# Designing a minibinder for a bacterial ABM domain-containing protein

The target is a bacterial ABM domain-containing protein: MSKVTLKGFILVPESELELVKNELVNHKRLTLEEAGCITFSVIQNSENPLRFDVYEEFTDKASFEQHQKRVKASHWGKVTVNVERHYEIFE

The starting binder is: NLEEELEELLEILEPYKSERLVAKLGSYSEEQALRQYASIINMAREGDPGGSFEQGMSYLYAFALRFPDDPEIVAELREVAEEMIANQ

Modelled complex:
């Protein structure tokens, strides 16, 4: 089975920073509960507090697609509508 | 001895056990489980125990059951659990 890796960062609007940070706690918990999520790291950048560096690993493509579907429908998905996403996906 | 160390570790972690996470790790190959182990330990050492203190502890329980015969892992799980408790 071929793992899927996602790497990159997000940029959060300053006016929405606290809202996004608060929901990130739930998003991490829910993502790490997923059977196919091996790694989920989202770390606020020390020099730019509006940037979060992202690294994710999933067991296979099916698990990654299930994750994307859940995220789209989730509260995290709603809270992050104005967040810029700069990702690379490796299969 | 390893059996005593494992029993002590499991007693510390027992309040946080999660059947879901035990099942998740049980379904993983050894390679997948070791990759997740490295990820969770790294998060915990950076002050992010996998989304919450409780979930982090639940993962440590699951790893203790997944790798009960590995003395280095059992020792590291104990160290990390104690660090997480101290920082709570």
């Amino acid at each position: 089975m071929s793992k899927v890796t996602l790497k990159g960062f997000i940029l959060v609007p300053e006016s929405e920073l606290e809202l996004v940070k608060n929901e990130l706690v739930n998003h991490k918990r829910l993502t790490l509960e997923e059977a196919g999520c091996i790694t989920f790291s989202v770390i606020q950048n020390s020099e730019n507090p509006l940037r979060f560096d992202v690294y994710e690993e999933f067991t296979d493509k099916a698990s990654f697609e299930q994750h994307q579907k859940r995220v789209k429908a989730s509260h995290w998905g709603k809270v992050t509508v104005n967040v810029e996403r700069h990702y690379e996906i490796f299969e | 001895n390893l059996e005593e160390e494992l029993e002590e570790l499991l007693e510390i972690l027992e309040p946080y056990k999660s059947e879901r996470l035990v099942a998740k790790l049980g379904s993983y190959s050894e390679e997948q489980a070791l990759r997740q182990y490295a990820s969770i330990i790294n998060m915990a050492r950076e002050g992010d125990p996998g989304g919450s203190f409780e979930q982090g502890m639940s993962y440590l329980y699951a790893f203790a059951l997944r790798f009960p015969d590995d003395p280095e892992i059992v020792a590291e799980l104990r160290e990390v659990a104690e660090e997480m408790i101290a920082n709570q």

All structures and binding effects described here are computed rather than measured, however plausible they look.

## The target helix and its neighboring strand

What does R20->F/M43->F/E46->A do to the starting binder, our first parent sequence? R20 forms a salt bridge with target E33, M43 rests against target L32, and E46 grazes target I43. The design ranks far worse, and no reliable complex emerges. The lost charge pair or the added aromatic bulk may be responsible.

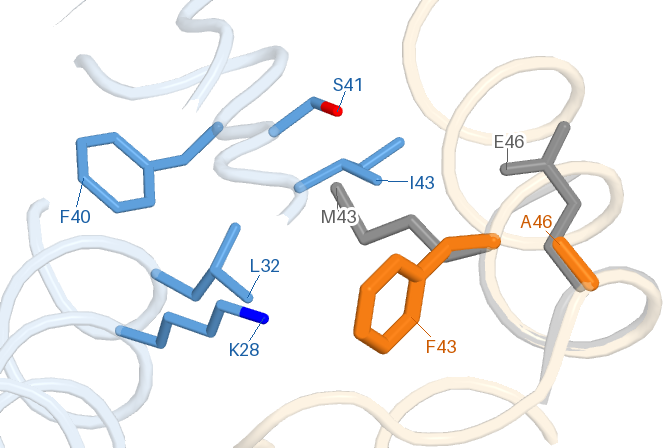
M43->F/E46->A is overlaid on the parent's pose near target L32 and I43, with old side chains gray, new ones orange and target residues blue. Here and below, any dashes link polar atoms that lie close in one sampled model; the text counts only contacts that most of the models share.

How does Q36->F/G50->L/Q55->V fare? Q36 hydrogen-bonds to the target backbone at C37 and I38, Q55 does so at target R29, and G50 skims target L32. Binding is predicted to weaken, and the binder's placement becomes uncertain. Neither phenylalanine nor valine can supply those side-chain hydrogen bonds, which may contribute.

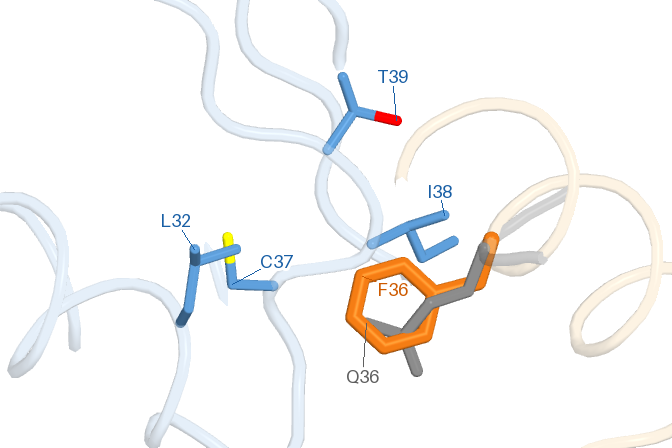
Q36->F is overlaid on the parent's pose near target C37 and I38.

What follows from R20->T/K24->N/R35->K? The arginines pair with target E33 and E57, while K24 hydrogen-bonds to the backbone of target L32, E34 and C37. This design scores far below the parent sequence, with no dependable pose. Asparagine is probably too short to reach the carbonyls where the target helix ends.

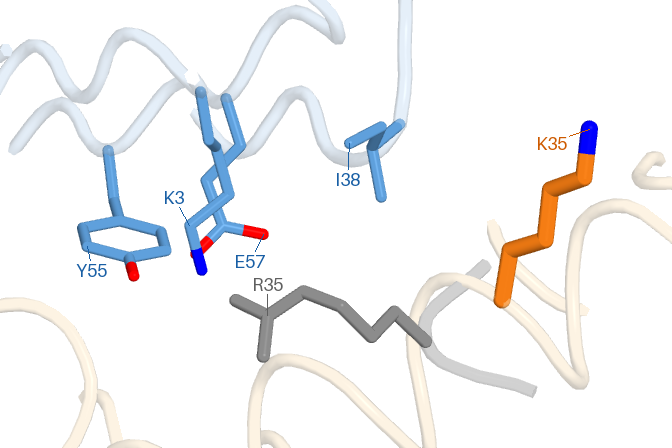
R35->K is shown beside target K3 and E57.

What about R20->L/D48->R/G50->S? R20 pairs with target E33, the loop residue D48 pairs with target K28, and G50 lies near target L32. The substitutions are predicted to diminish binding greatly. New contacts cannot be assigned, but both charge pairs are removed, and R48 may repel target K28.

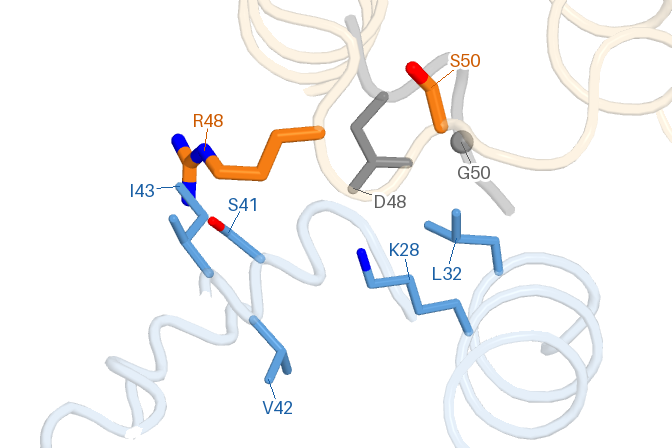
D48->R/G50->S is overlaid on the parent's pose near target K28 and L32.

Where does L21->M/D48->T/Y59->G rank? L21 has no lasting contact, D48 pairs with target K28, and Y59 hydrogen-bonds to the backbone of target L32. It ranks far worse and has no well-defined placement. Losing both an acid and a large ring plausibly leaves the target helix poorly held.

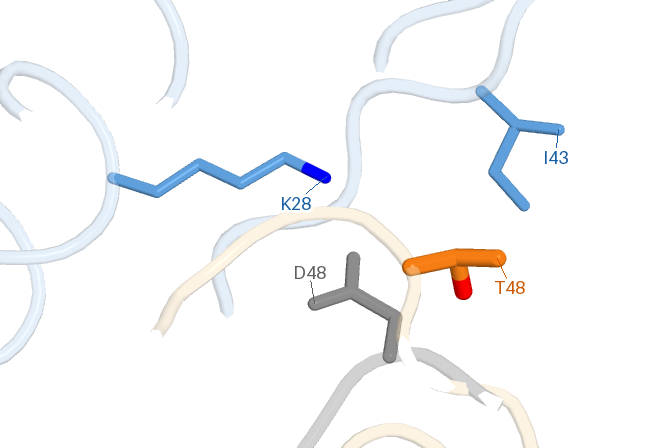
D48->T is overlaid on the parent's pose near target K28 and I43.

## Around target E33 and I38

What happens with L21->H/Y28->M/Q32->D? L21, in the binder's second helix, lacks a steady partner, and Q32 only brushes target I38 and T59. Y28 packs against both and hydrogen-bonds to the backbone of target A35. The design is predicted to bind much more tightly and becomes the parent sequence.

H21 now packs against and hydrogen-bonds to target E33, while M28 and D32 touch target I38. Binder Q55 gains contacts with target L32 and E33, though M43 leaves target L32. The added bonding to target E33 is a likely contributor, but no substitution is tested alone.

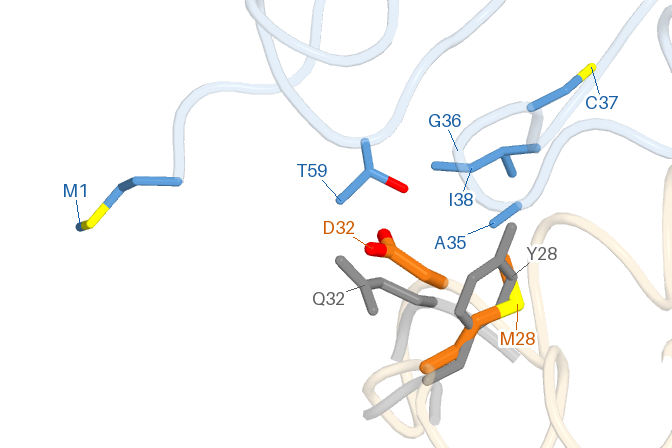
Y28->M/Q32->D is shown with target A35, I38 and T59.

How does H21->N/Q36->W/Q55->E compare? H21 and Q55 both hydrogen-bond to target E33, and Q36 bonds to the backbone of target C37 and I38. It scores far below the parent sequence, leaving no trustworthy pose. E55 may repel target E33, and tryptophan may crowd the strand.

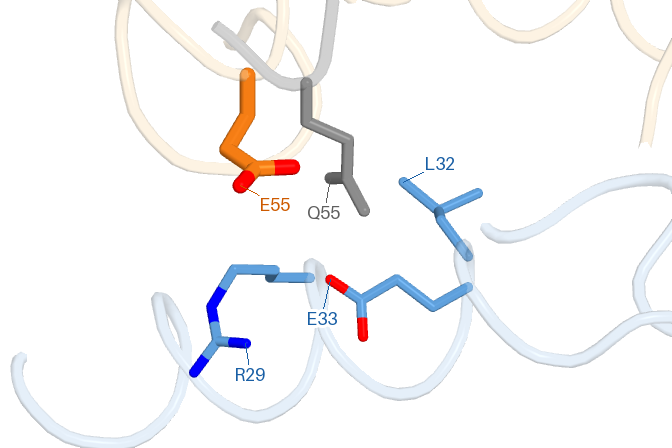
Q55->E is shown with target R29, L32 and E33.

What does Q36->A do alone? In the binder's third helix, Q36 lies against target I38 and bonds to the backbone there and at target C37. The substitution is predicted to strengthen binding and is carried forward. A36 keeps the packing without the hydrogen bonds, and binder R35 gains a hydrogen bond to target Y55. A small side chain may fit this spot well enough to outweigh the lost bonds.

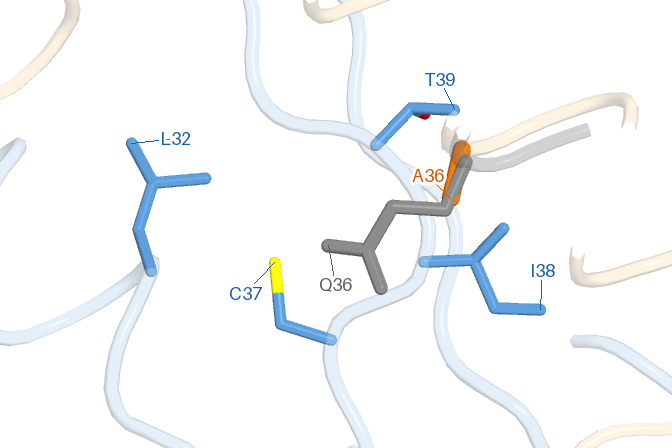
Q36->A is shown beside target C37 and I38.

What is the effect of D32->L/R35->S/A36->T? D32 and R35 form salt bridges with target K3 and E57, respectively, and A36 touches target I38. Predicted binding weakens sharply, with no clear arrangement of the complex. Lost charge pairs or crowding by the branched threonine could explain it.

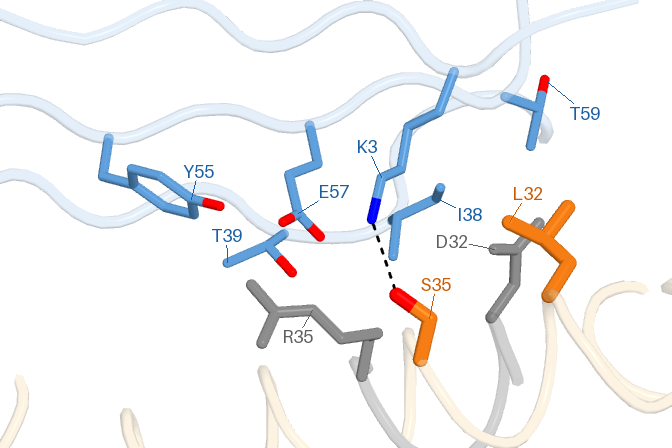
D32->L/R35->S is shown with target K3, I38 and E57.

## The target loop from E34 to C37

What comes of M28->Y/G51->L/Y59->F? M28 rests on target I38, G51 skims the target helix, and Y59 hydrogen-bonds to the backbone of target L32. The design ranks better and becomes the parent sequence.

The restored Y28 bonds to the backbone of target A35 and C37 and packs against target I38 and T59. F59 packs against target L32, which L51 hardly reaches, and binder K24 gains contact with target E34. Tyrosine's combination of ring and hydroxyl may suit the loop, although F59 or L51 could share the credit.

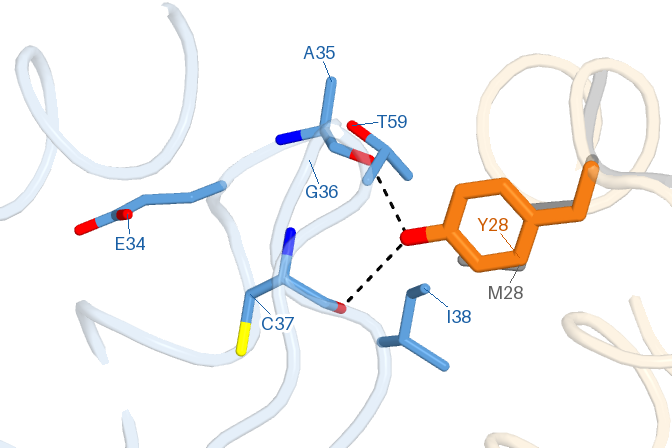
M28->Y is shown with target A35, C37, I38 and T59.

How does Y28->S/A36->V/Q55->Y perform? Y28 holds the target loop, A36 meets target I38, and Q55 contacts target R29, L32 and E33. The design is predicted to bind far more weakly, and its contacts are unresolved. Serine probably cannot span tyrosine's reach, while the other substitutions add bulk at close contacts.

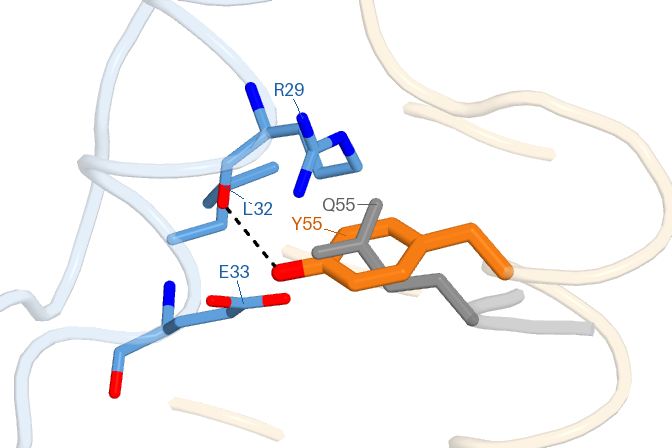
Q55->Y is shown beside target R29, L32 and E33.

And K24->G/R35->L/Q55->V? K24 bonds to the backbone of target L32, E34 and C37, R35 pairs with target E57, and Q55 bonds to target R29 and E33. This combination ranks far worse, without a convincing pose. All the replacements lack polar side chains, and the lost backbone bonds may be especially costly.

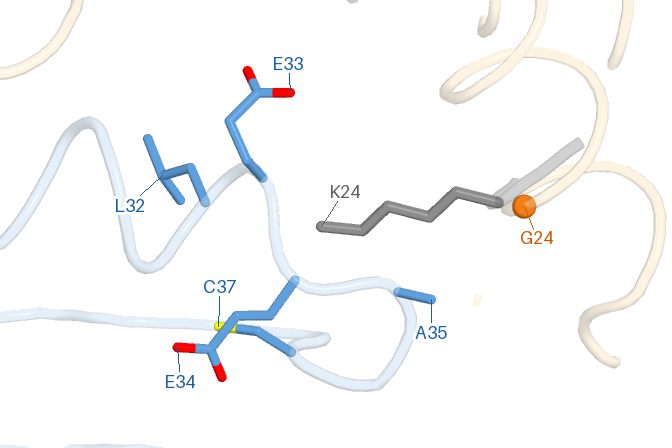
K24->G is overlaid on the parent's pose near target L32, E34 and C37.

What does K24->H/Y28->W/R35->Y change? K24 and Y28 bond to the target loop's backbone, and R35 pairs with target E57. The design scores far below the parent sequence and cannot be placed reliably. Histidine lacks lysine's reach and steady charge, and tryptophan lacks tyrosine's hydroxyl, so the hold on the loop probably suffers.

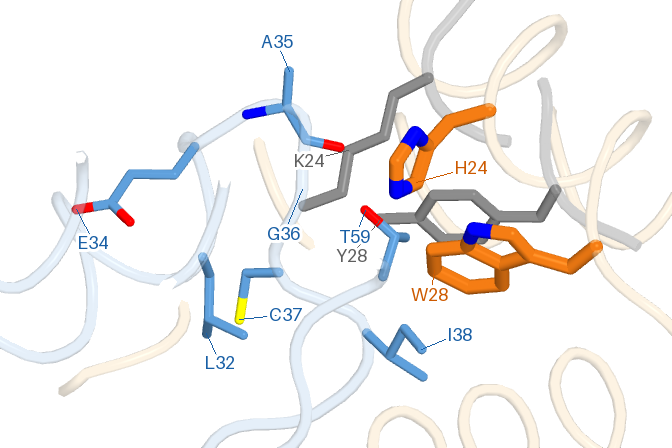
K24->H/Y28->W is shown with target E34, A35 and C37.

## The target strands and flanking charges

Where does H21->R/A36->V/D48->A land? H21 bonds to target E33, A36 touches target I38, and D48 pairs with target K28. It is predicted to diminish binding severely, and no settled pose results. Arginine could in principle pair with target E33, but any benefit seems outweighed, perhaps by valine's bulk or the missing salt bridge.

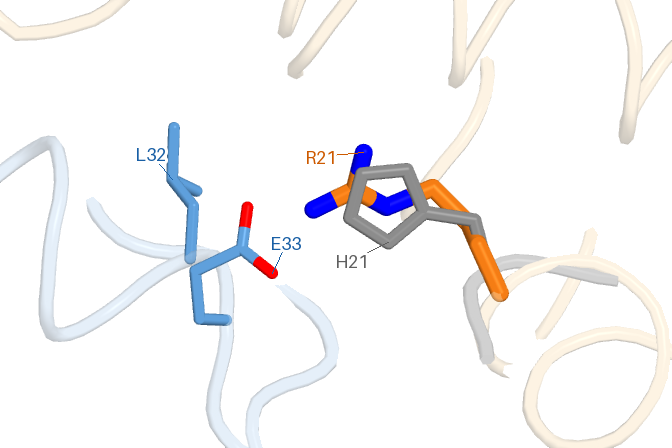
H21->R is overlaid on the parent's pose near target L32 and E33.

What happens with H21->G/Y28->M/R35->D? The old residues engage target E33, the target loop and target E57, respectively. The design ranks worse. G21 has no stable contact, and M28 keeps only packing against target I38. D35 pairs with target K3 but sits near the like charge of target E57. The hydrogen bonds lost at binder positions 21 and 28 are a plausible cause.

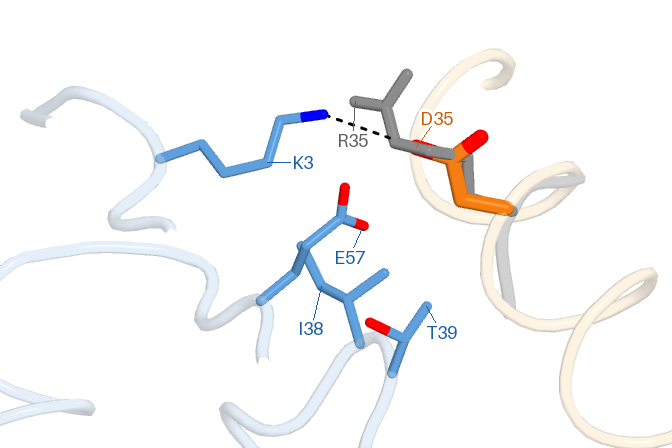
R35->D is shown with target K3 and E57.

How does H21->E/A36->L/S39->M compare? H21 bonds to target E33, while A36 and S39 lie against target I38 and T39. Binding is predicted to weaken greatly. M39 reaches target T39 and F40, but E21 and L36 make only glancing contact. Binder Q55 also loses its packing against target R29 and its bond to target E33. Repulsion between E21 and target E33, or crowding by leucine, may shift the binder.

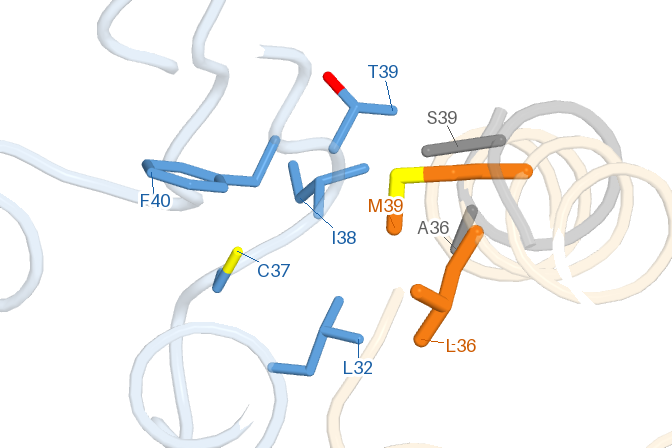
A36->L/S39->M is shown with target I38, T39 and F40.

What does R20->K/R35->N/E82->A do? The arginines pair with target E33 and E57, and E82 has no regular target partner. The design ranks about level with the parent sequence, which is retained. K20 keeps the salt bridge to target E33 and adds packing and a backbone bond, while N35 hydrogen-bonds to target E57. These contacts appear to be adequate replacements.

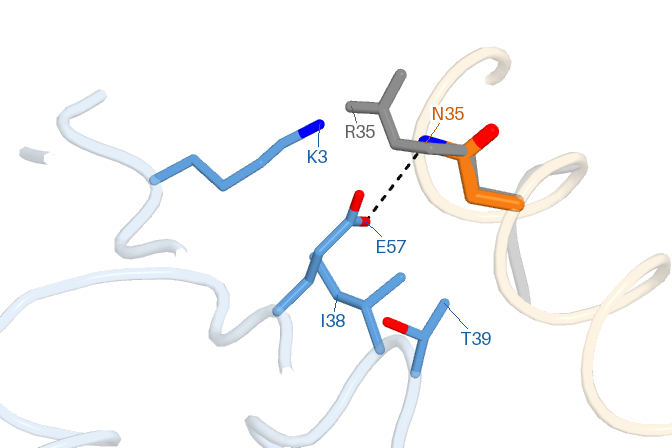
R35->N is shown beside target K3 and E57.

What about R35->Y alone? R35 pairs with target E57 but also lies near the positive target K3. Predicted binding is essentially unchanged, and the substitution is not kept. Y35 only brushes the target, suggesting that the salt bridge adds little overall, perhaps because repulsion offsets it. Earlier losses involving this position therefore more likely stem from the accompanying substitutions.

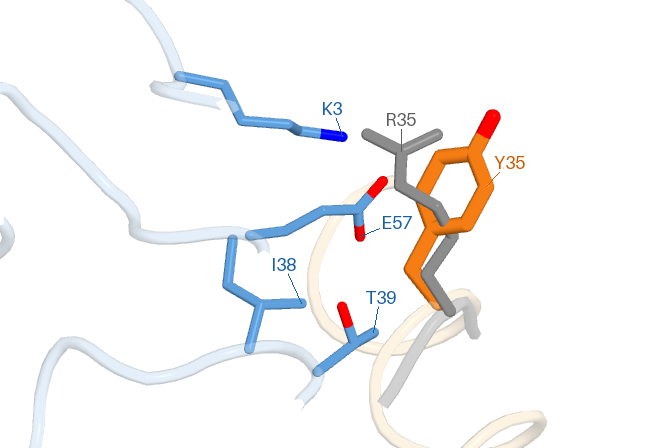
R35->Y is shown with target K3, I38, T39 and E57.

How does Y28->I/D48->E/Q55->M fare? Y28 bonds to the target loop, D48 pairs with target K28, and Q55 bonds to target R29 and E33. It scores below the parent sequence. E48 preserves the salt bridge, but I28 scarcely reaches target T59, and M55 packs without hydrogen bonds. Binder H21, K24 and I40 also lose some packing. The missing polar contacts at positions 28 and 55 are the likelier cause.

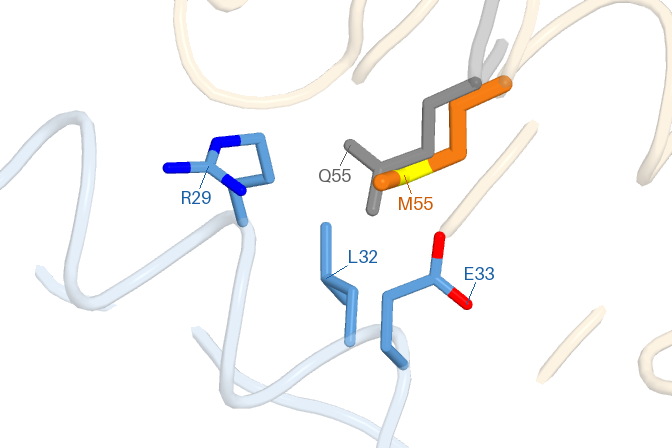
Q55->M is shown with target R29, L32 and E33.

## The whole interface

The best design carries L21->H/Q32->D/Q36->A/G51->L/Y59->F and ranks far better than the start: NLEEELEELLEILEPYKSERHVAKLGSYSEEDALRAYASIINMAREGDPGLSFEQGMSFLYAFALRFPDDPEIVAELREVAEEMIANQ

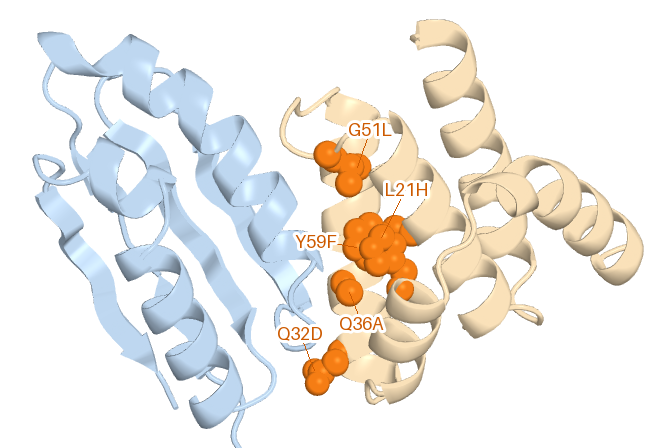
The final complex shows the target in pale blue and the binder in pale orange, with side chains that differ from the start as orange spheres.

The predictions favor a binder that hydrogen-bonds to the end of the target helix and the loop after it. Binder K24 and Y28 reach the backbone there, while H21, Q55 and a positive residue at position 20 surround target E33. Nonpolar I40, M43 and F59 cover target L32, and acids at binder positions 32 and 48 meet target K3 and K28. Most of these preferences are inferred from combined substitutions.

Single substitutions show that the predictions favor a small alanine over glutamine at binder position 36 and tolerate losing the charge at 35. The rankings argue against bulky or branched residues at 36, shorter side chains at 24, removing the acid at 48, and placing acids beside target E33.